Side-chain swaps in an antibody Fv against an EexN family lipoprotein

The starting design is an antibody Fv, modelled with both variable domains, VH and VL, against an EexN family lipoprotein from Enterobacteriaceae. Nothing here is measured: all structures and outcomes are computer predictions.

Target sequence: MKSLKYILMGITVLTAAACNAEPEVKTAEWYMQHHDEVLAKYKECKAAQDNSYGGTGYSDDCKNVLKASNQIKDPDFIKALNKVRLEYAKEILNK

Starting design: VH: QVQLQHSGGGLEQPGGSLRISCAASGFAFSKTGMSWVRQAPGKGLQWVSTINGDGSRTHYADSVRGRFTVSRDTSKNMVYLQMNSLRVEDTALYYCVKYVDNLEFWGQGTLVTVSS VL: DIQMTQSPATLSVSPGETVTLSCRASQSVGDELAWYRHKAGQAPMILVSGASRRASGAPARFSGSGYGTEFTLTITSLQSEDFAVYYCLQRNDSPNTFGQGTKVEVK

Backbone model:
């Protein structure tokens, strides 16, 4: 019983770990439905964008986060995002 | 407030060199990228170069690659554009530019004239 | 390089009119598109970033839209300071590229 359990667990761990350890690519459409994730990542992604000029130098994940931040129309989200934008602006502009 | 003050500029001959500068204040200079944009007489705007916040990455328009070098001095809050092998078509008003979120700041520009 | 093509090249209009300016990219730039107003003798002013996000300090009469390769800027109730040249800029790829500009002039 232990050897069969370890064989099954070993096979499952190898296949499951490889498949489950690789993060799913999150699209802008995914972020449109996950507002808290956009709010949580906004400063990091905006800083990466501001540290470059153009589409090079920051990740596709951040491009999708920032795209969603522009397209979400929920008033509660917009209010929360504006607070995050203000915090970010203070950090960059020394306010 | 954010301020971008230009210095340098002037008249040079083709093949000459010139360094223009932009002094930045009022933001976290080392965390943010800076760009140079130019406008030749009677022409539209052209992006020239970008340097990232710590200076580790630079980007250039094809027309200036290999001739121009963008650099920064964080201790002096300065961004520089070293222009070598100048050509008549480099004649332009040169702006330094910084953006933060949905804000963008432009200096007043400095004129570089390249003529025989 | 991504070519940005603006239309029309020149637009002659009266104050108070609503105008729409177009910008087309040679390949997709997503939403990495900005609009600028450039009045003679002044530095350019950003109006819109992210294709549709009005820049801080830009008048409410400006609005942008678009994604991918086709973008528009709409100016409602055109004011005297709006007679200027307008540029789009893609920020998706290096080198970043401006369109050639649309001149908006008084009829």
């Amino acid at each position: 019983m232990k050897s069969l359990k370890y064989i099954l667990m070993g096979i499952t761990v190898l296949t499951a770990a490889a498949c489950n350890a690789e993060p799913e690519v999150k699209t802008a459409e995914w972020y449109m439905q996950h507002h808290d994730e956009v709010l949580a990542k906004y400063k990091e992604c905006k800083a990466a964008q501001d540290n470059s000029y153009g589409g090079t130098g920051y990740s596709d994940d951040c491009k999708n986060v920032l795209k969603a931040s522009n397209q979400i129309k929920d008033p509660d989200f917009i209010k929360a995002l504006n607070k995050v934008r203000l915090e970010y602006a203070k950090e960059i502009l020394n306010k | 407030q954010v301020q971008l003050q230009h210095s340098g500029g002037g008249l040079e001959q083709p093949g000459g060199s010139l360094r223009i500068s932009c002094a930045a204040s009022g933001f976290a200079f080392s965390k943010t990228g800076m760009s140079w944009v130019r406008q030749a007489p009677g022409k539209g705007l052209q992006w020239v170069s970008t340097i990232n916040g710590d200076g580790s990455r630079t980007h250039y328009a094809d027309s200036v690659r290999g001739r121009f070098t963008v650099s920064r001095d964080t201790s002096k809050n300065m961004v520089y554009l070293q222009m070598n092998s100048l050509r008549v078509e480099d004649t332009a008003l040169y702006y330094c530019v910084k953006y933060v979120d949905n804000l963008e700041f432009w200096g007043q520009g400095t004129l570089v004239t390249v003529s025989s | 390089d991504i070519q940005m093509t603006q239309s029309p090249a020149t637009l002659s209009v009266s104050p108070g009119e609503t105008v729409t300016l177009s910008c087309r990219a040679s390949q997709s730039v997503g939403d990495e598109l900005a609009w600028y107003r450039h009045k003679a003798g002044q530095a350019p002013m950003i109006l819109v970033s992210g294709a549709s996000r009005r820049a801080s300090g830009a008048p409410a009469r400006f609005s942008g839209s678009g994604y991918g390769t086709e973008f528009t800027l709409t100016i409602t109730s055109l004011q005297s300071e709006d007679f200027a040249v307008y540029y789009c800029l893609q920020r998706n790829d290096s080198p970043n590229t401006f369109g050639q500009g649309t001149k908006v002039e008084v009829k």

Numbering runs sequentially along each chain rather than following an antibody scheme. Binder residues are marked VH or VL, and unmarked residues are the target's.

The Fv sits across several target helices and the loop from Y53 to Y58. Target Y53 lies between the two domains, surrounded by VH S35, W47, T50 and Y99 and VL R91 and N96. VH F27, A28 and V100 cover target I92, while VH D101 forms salt bridges with target K46 and R85. Each round modifies the reference, meaning the best design so far, and is compared with it.

1. The VH T50Y/F105M variant is predicted to keep roughly the affinity of the reference. In CDR-H2, VH T50 rests against target Y53. Tyrosine preserves that contact and adds hydrogen bonds to the backbone of target N51 and S52, while the CDR-H3 methionine gives up a faint contact with L93. Packing by VH K31, N52 and Y99 is lost, which may offset the gains. Neither swap is kept.

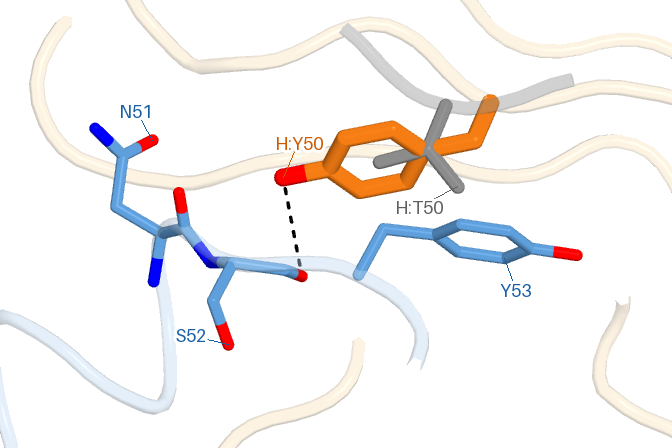
VH T50Y beside target N51, S52 and Y53, with the old side chain gray, the new one orange and target residues blue. Dashes in these pictures mark polar contacts in a single prediction; some don't hold up in repeat predictions, and the text doesn't count them.

2. Predicted binding after VH T50M/VL R53T is reduced. In the reference, VH T50 touches target Y53, and VL R53 in CDR-L2 hydrogen-bonds to N70 despite lying near the positive K46 and R85. The variant cannot be placed reliably on the target, so its contacts offer no explanation. Both swaps are dropped.

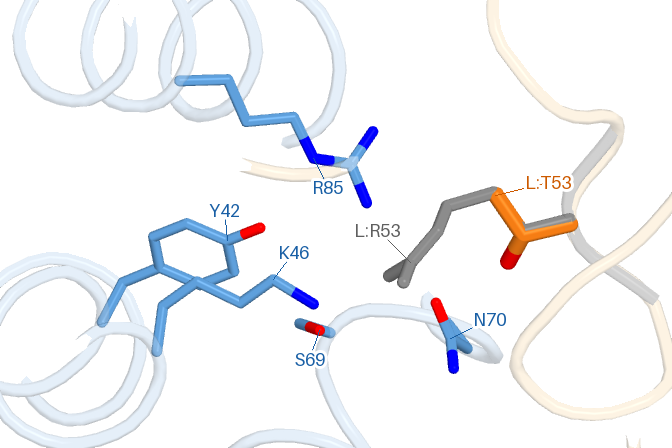
VL R53T, laid onto the earlier design's pose, near target Y42, K46, N70 and R85.

3. The computed effect of VH T32I/L103Y is inconsequential. Isoleucine at VH 32 in CDR-H1 lies against target I92 much as threonine does, so the more hydrophobic side chain finds no new partner. In CDR-H3, leucine only grazes target L93, and tyrosine makes no lasting contact. The reference stands.

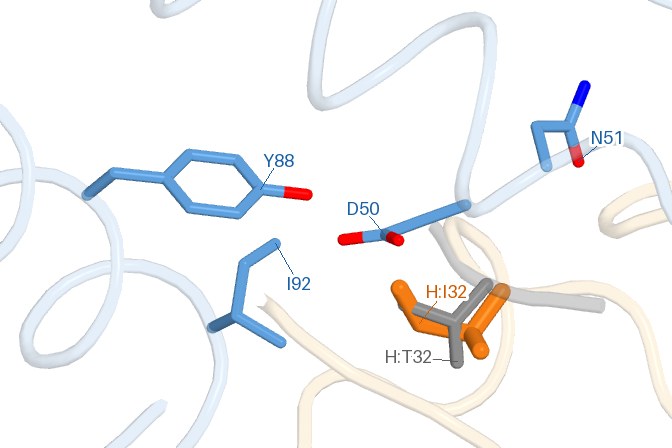
VH T32I with target D50, N51, Y88 and I92.

4. Applied to the reference, VH G53N/Y99S strongly favors predicted binding. Glycine at VH 53 in CDR-H2 can hydrogen-bond to target N51 only through its backbone. Asparagine retains that bond and adds packing and a side-chain hydrogen bond, as suits an amide partner. Serine at VH 99 in CDR-H3 gives up the tyrosine's packing on target Y53, and neighboring VH K98 now bonds to the backbone of D50. Added polar contacts and relief of crowding could both contribute. The pair is carried forward in a new reference.

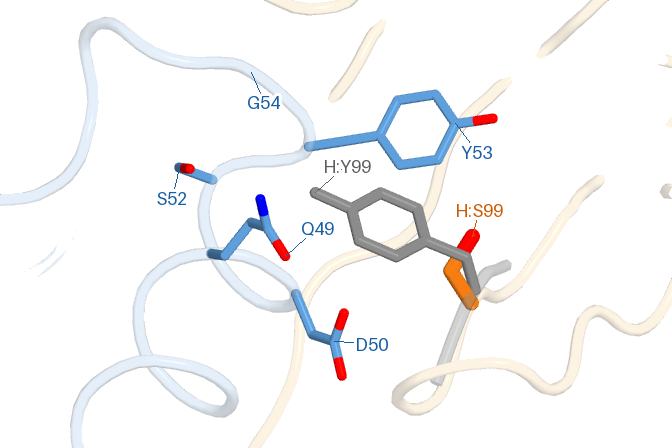
VH Y99S with target Q49, D50, S52 and Y53.

5. With VH S99G/L103F in place, the binder is expected to underperform the reference by a wide margin. Both original CDR-H3 residues make only light contact, the serine with target D50 and Y53 and the leucine with L93. The variant has no dependable modelled pose. Glycine may loosen the loop, or phenylalanine may fit poorly, but the contacts cannot say. The swaps are discarded.

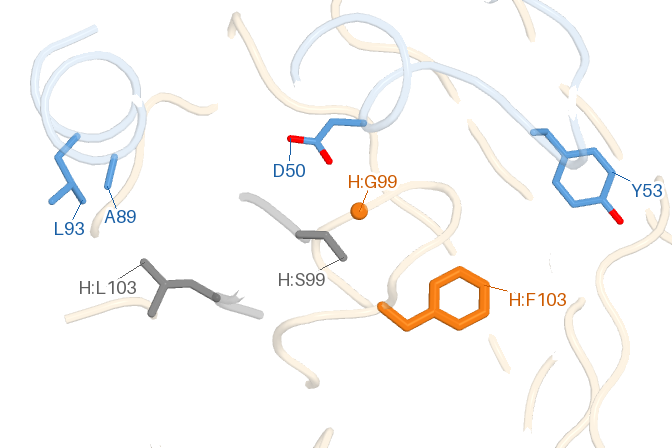
VH S99G/L103F with target D50, Y53, A89 and L93.

6. When VH S99K/VL G50E is introduced, the complex is predicted to be tighter. Two small residues on the fringe of contact give way to long, charged ones. VH K99 forms a salt bridge with target D50 and a hydrogen bond with Q49, although it also approaches the positive K46. VL E50 in CDR-L2 pairs with that same K46 and bonds to N70 through its backbone. Matching the target's charges plausibly outweighs the loss of the bridge between VH D101 and target R85. Both swaps enter the reference.

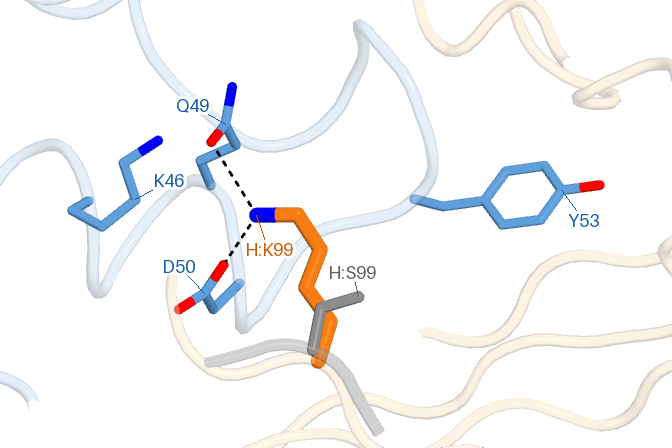
VH S99K with target K46, Q49, D50 and Y53.

7. The VH N53G/VL E50L variant is predicted to lose a great deal of affinity. Glycine leaves only the backbone bond to target N51. Leucine cannot form the glutamate's salt bridge with K46 and merely brushes Q49 and N70. VH F27 and A28 also stop packing on target I92. Stripping polar side chains from two polar sites is a likely cause, though their shares cannot be separated. The reference is retained.

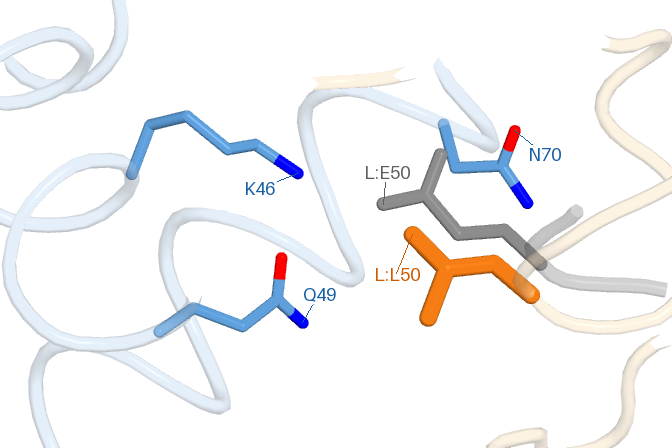
VL E50L with target K46, Q49 and N70.

8. Modelled binding after VL E50Q/P95S is reduced. Glutamine has nearly the shape of glutamate but no charge, and it exchanges the bridge to target K46 for a hydrogen bond to the backbone of L66. VL P95 scarcely reaches target Y53, and serine has no stable contact. The lost charge may matter, but so may the loss of a proline that restrains CDR-L3. Neither swap is adopted.

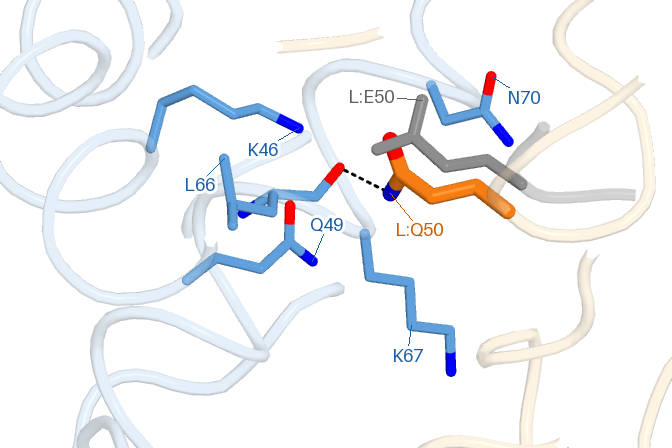
VL E50Q with target K46, Q49, L66, K67 and N70.

9. The computed verdict on VH L103M/VL S94Y is beneficial. Flexible methionine settles against target L93, which leucine only skims. In CDR-L3, VL S94 touches target Y53, whereas tyrosine stretches along G54, G55, T56 and G57 and hydrogen-bonds to the backbone of S52 and G54. A glycine-rich loop leaves its backbone exposed, which probably suits a flat ring with a polar tip. Either swap may contribute, and both join the reference.

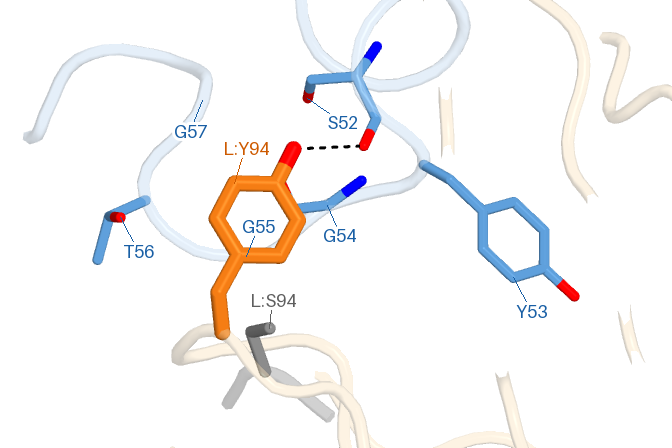
VL S94Y along the target stretch from S52 to G57.

10. Applied to the reference, VH G26V/T50N is predicted to be about neutral for binding. Valine in CDR-H1, like the glycine it replaces, stays at the margin near target L93. Asparagine at VH 50 remains against Y53 and trades packing on S52 for a hydrogen bond to its backbone. As in round 1, new hydrogen bonding here comes with lost packing elsewhere, this time by VH F27, W47 and V97. The swaps are not kept.

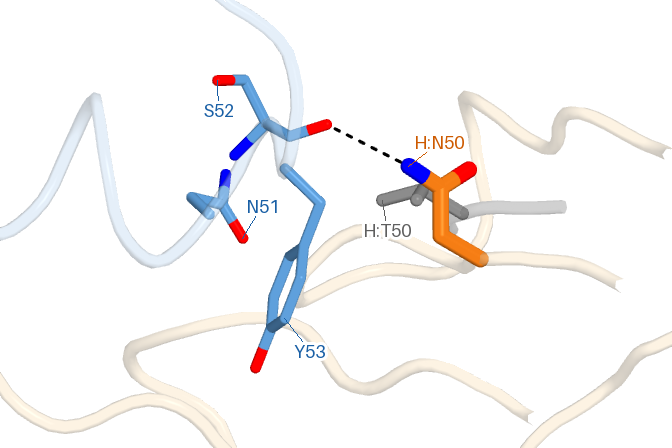
VH T50N with target N51, S52 and Y53.

11. With VH F27Y/VL R53K in place, the binder is predicted to underperform the reference. VH F27 in CDR-H1 packs against target I92 and L93, but tyrosine makes only glancing contacts, perhaps because its hydroxyl suits this nonpolar patch poorly. Lysine at VL 53 preserves arginine's hydrogen bond to Y42 and its uncomfortable proximity to K46 and R85, yet no longer packs on R85. Both conservative swaps thus cost packing, and both are dropped.

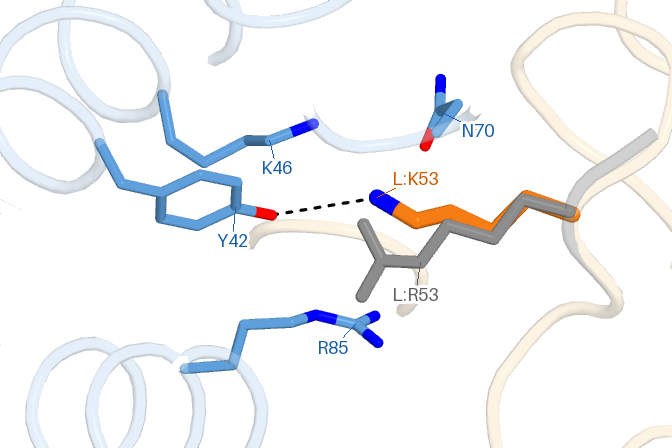
VL R53K with target Y42, K46, N70 and R85.

12. When VH N53R/K99Y is introduced, the modelled complex is weaker. Arginine reaches the backbone of target A47 but lacks asparagine's side-chain hydrogen bond to N51. Tyrosine packs on D50 and Y53 as lysine does, without the salt bridge to D50 or the bond to Q49. Bulk seems a poor substitute for these specific polar pairings, and the reference is unchanged.

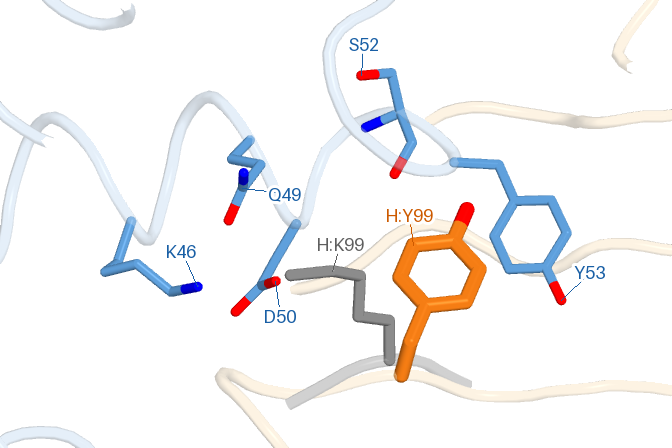
VH K99Y with target K46, Q49, D50, S52 and Y53.

13. The VL E50G/N96L variant is expected to keep about the same affinity as the reference. Glycine gives up the salt bridge to target K46 and the hydrogen bonds to Q49 and N70. Leucine in CDR-L3 replaces asparagine's bond to the backbone of Y53 with packing on that residue. Either the leucine compensates or the glutamate matters less than its contacts suggest. This cautions against attributing the losses in rounds 7 and 8 to the bridge alone. The reference stays.

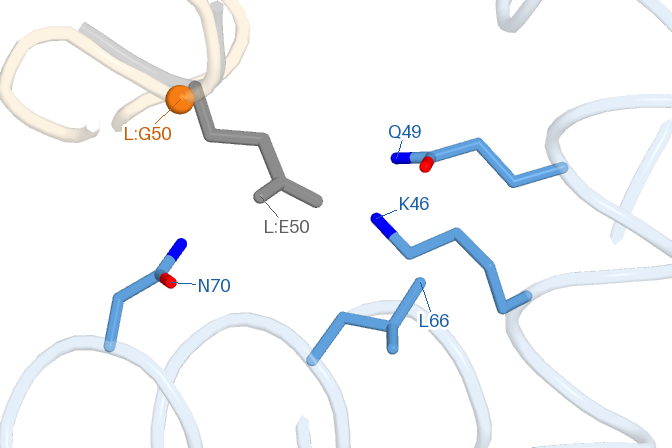
VL E50G with target K46, Q49, L66 and N70.

14. Predicted binding after VL R53Y/R91Y is reduced. Tyrosine at VL 53 loses the bond to target Y42, but removes the like-charge pairing with K46 and R85 and hydrogen-bonds to R85. In CDR-L3, VL R91 both packs on and hydrogen-bonds to target Y53. Its replacement lies against G54 instead, keeping the backbone bond to G55. VH V97 also loses touch with Y53, so a looser hold on that ring is a plausible cause. The pair is set aside.

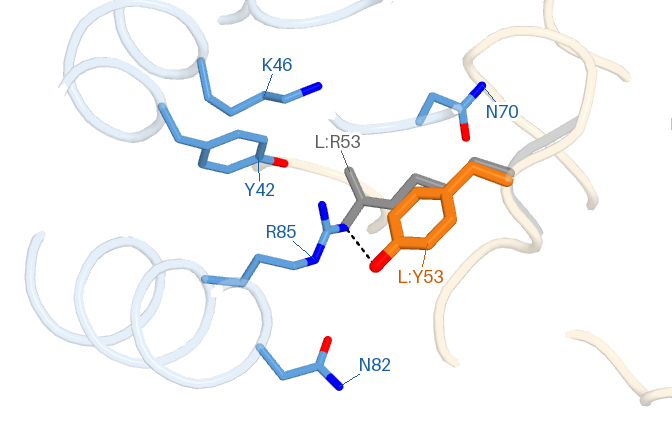
VL R53Y with target Y42, K46, N70, N82 and R85.

15. The computed effect of VL R53Y/L89F is inconsequential. Tyrosine again trades the bond to target Y42 for one to R85, and phenylalanine in CDR-L3 packs on target Y53 as leucine does. Since VL R53Y is tolerated here, VL R91Y is the likelier source of the loss in round 14. The reference is not replaced.

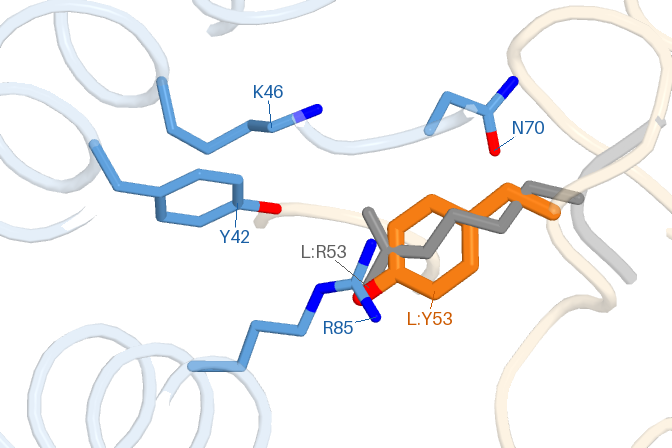
VL R53Y with target Y42, K46, N70 and R85.

16. Applied to the reference, VH G26F/VL D31T disfavors predicted binding. Phenylalanine remains peripheral, near target L93 and K95. In CDR-L1, threonine packs on K67, which aspartate only just reaches, but removes a negative charge near that lysine. Elsewhere VH F27 loses I92, VH V100 loses L93 and VL N92 loses its backbone bond to K63. The direct contacts do not explain the decline, though these indirect changes may. Neither swap is kept.

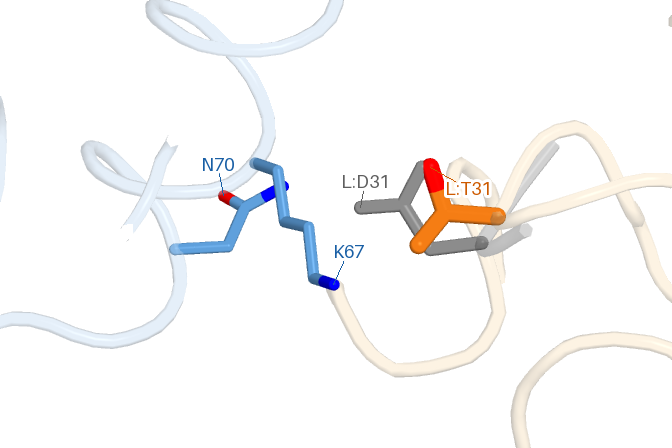
VL D31T with target K67 and N70.

17. With VL E50Y/Y94R in place, the binder is predicted to fall far short of the reference. Tyrosine at VL 50 hydrogen-bonds to target K46 and Q49 but cannot form a salt bridge. Arginine at VL 94 keeps the bond to the backbone of S52 and loses all the ring's packing from G54 to G57. Uncovering that loop probably contributes, and added bulk at VL 50 may do so too. Both swaps are discarded.

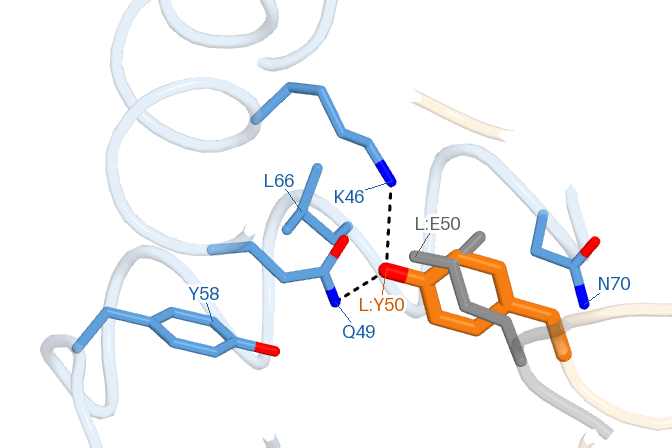
VL E50Y with target K46, Q49, Y58, L66 and N70.

The best design overall is the reference from round 9, carrying VH G53N/Y99K/L103M and VL G50E/S94Y. It is predicted to bind far better than the starting design, and its interface is modelled with confidence.

Final design: VH: QVQLQHSGGGLEQPGGSLRISCAASGFAFSKTGMSWVRQAPGKGLQWVSTINNDGSRTHYADSVRGRFTVSRDTSKNMVYLQMNSLRVEDTALYYCVKKVDNMEFWGQGTLVTVSS VL: DIQMTQSPATLSVSPGETVTLSCRASQSVGDELAWYRHKAGQAPMILVSEASRRASGAPARFSGSGYGTEFTLTITSLQSEDFAVYYCLQRNDYPNTFGQGTKVEVK

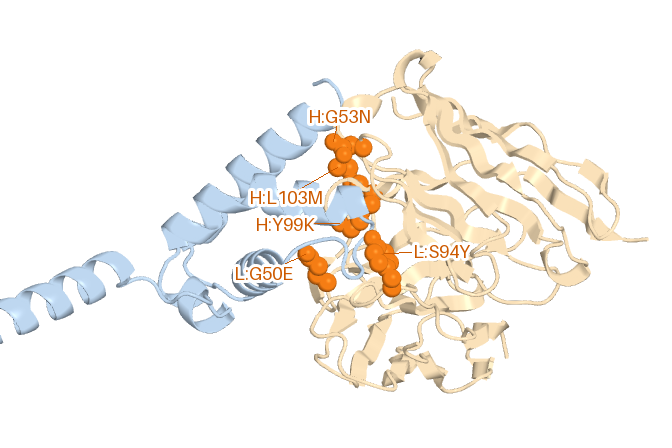
The whole final complex, with the target pale blue, the binder pale orange and side chains that differ from the start shown as orange spheres.

The predictions favor a binder that encloses target Y53 between its two domains, with packing from VH W47 and VL L89 and both packing and hydrogen bonding from VL R91. Beside this pocket, they favor tyrosine at VL 94 to cover the glycine-rich loop, asparagine at VH 53 to meet target N51, and lysine at VH 99 to pair with D50. Target K46 is met by the acidic VH D101 and VL E50, while I92 and L93 suit the nonpolar VH F27, V100 and M103.

Because every swap is tested in a pair, these preferences remain inferences. At VL 50, glutamate or glycine appears acceptable, whereas leucine, glutamine and tyrosine occur only in variants with weaker predicted binding. The predictions also argue against glycine or tyrosine at VH 99, tyrosine at VH 27 or VL 91, and arginine at VH 53 or VL 94. Extra bulk at the peripheral VH 26 and extra hydrogen bonds at VH 50 show no computed benefit.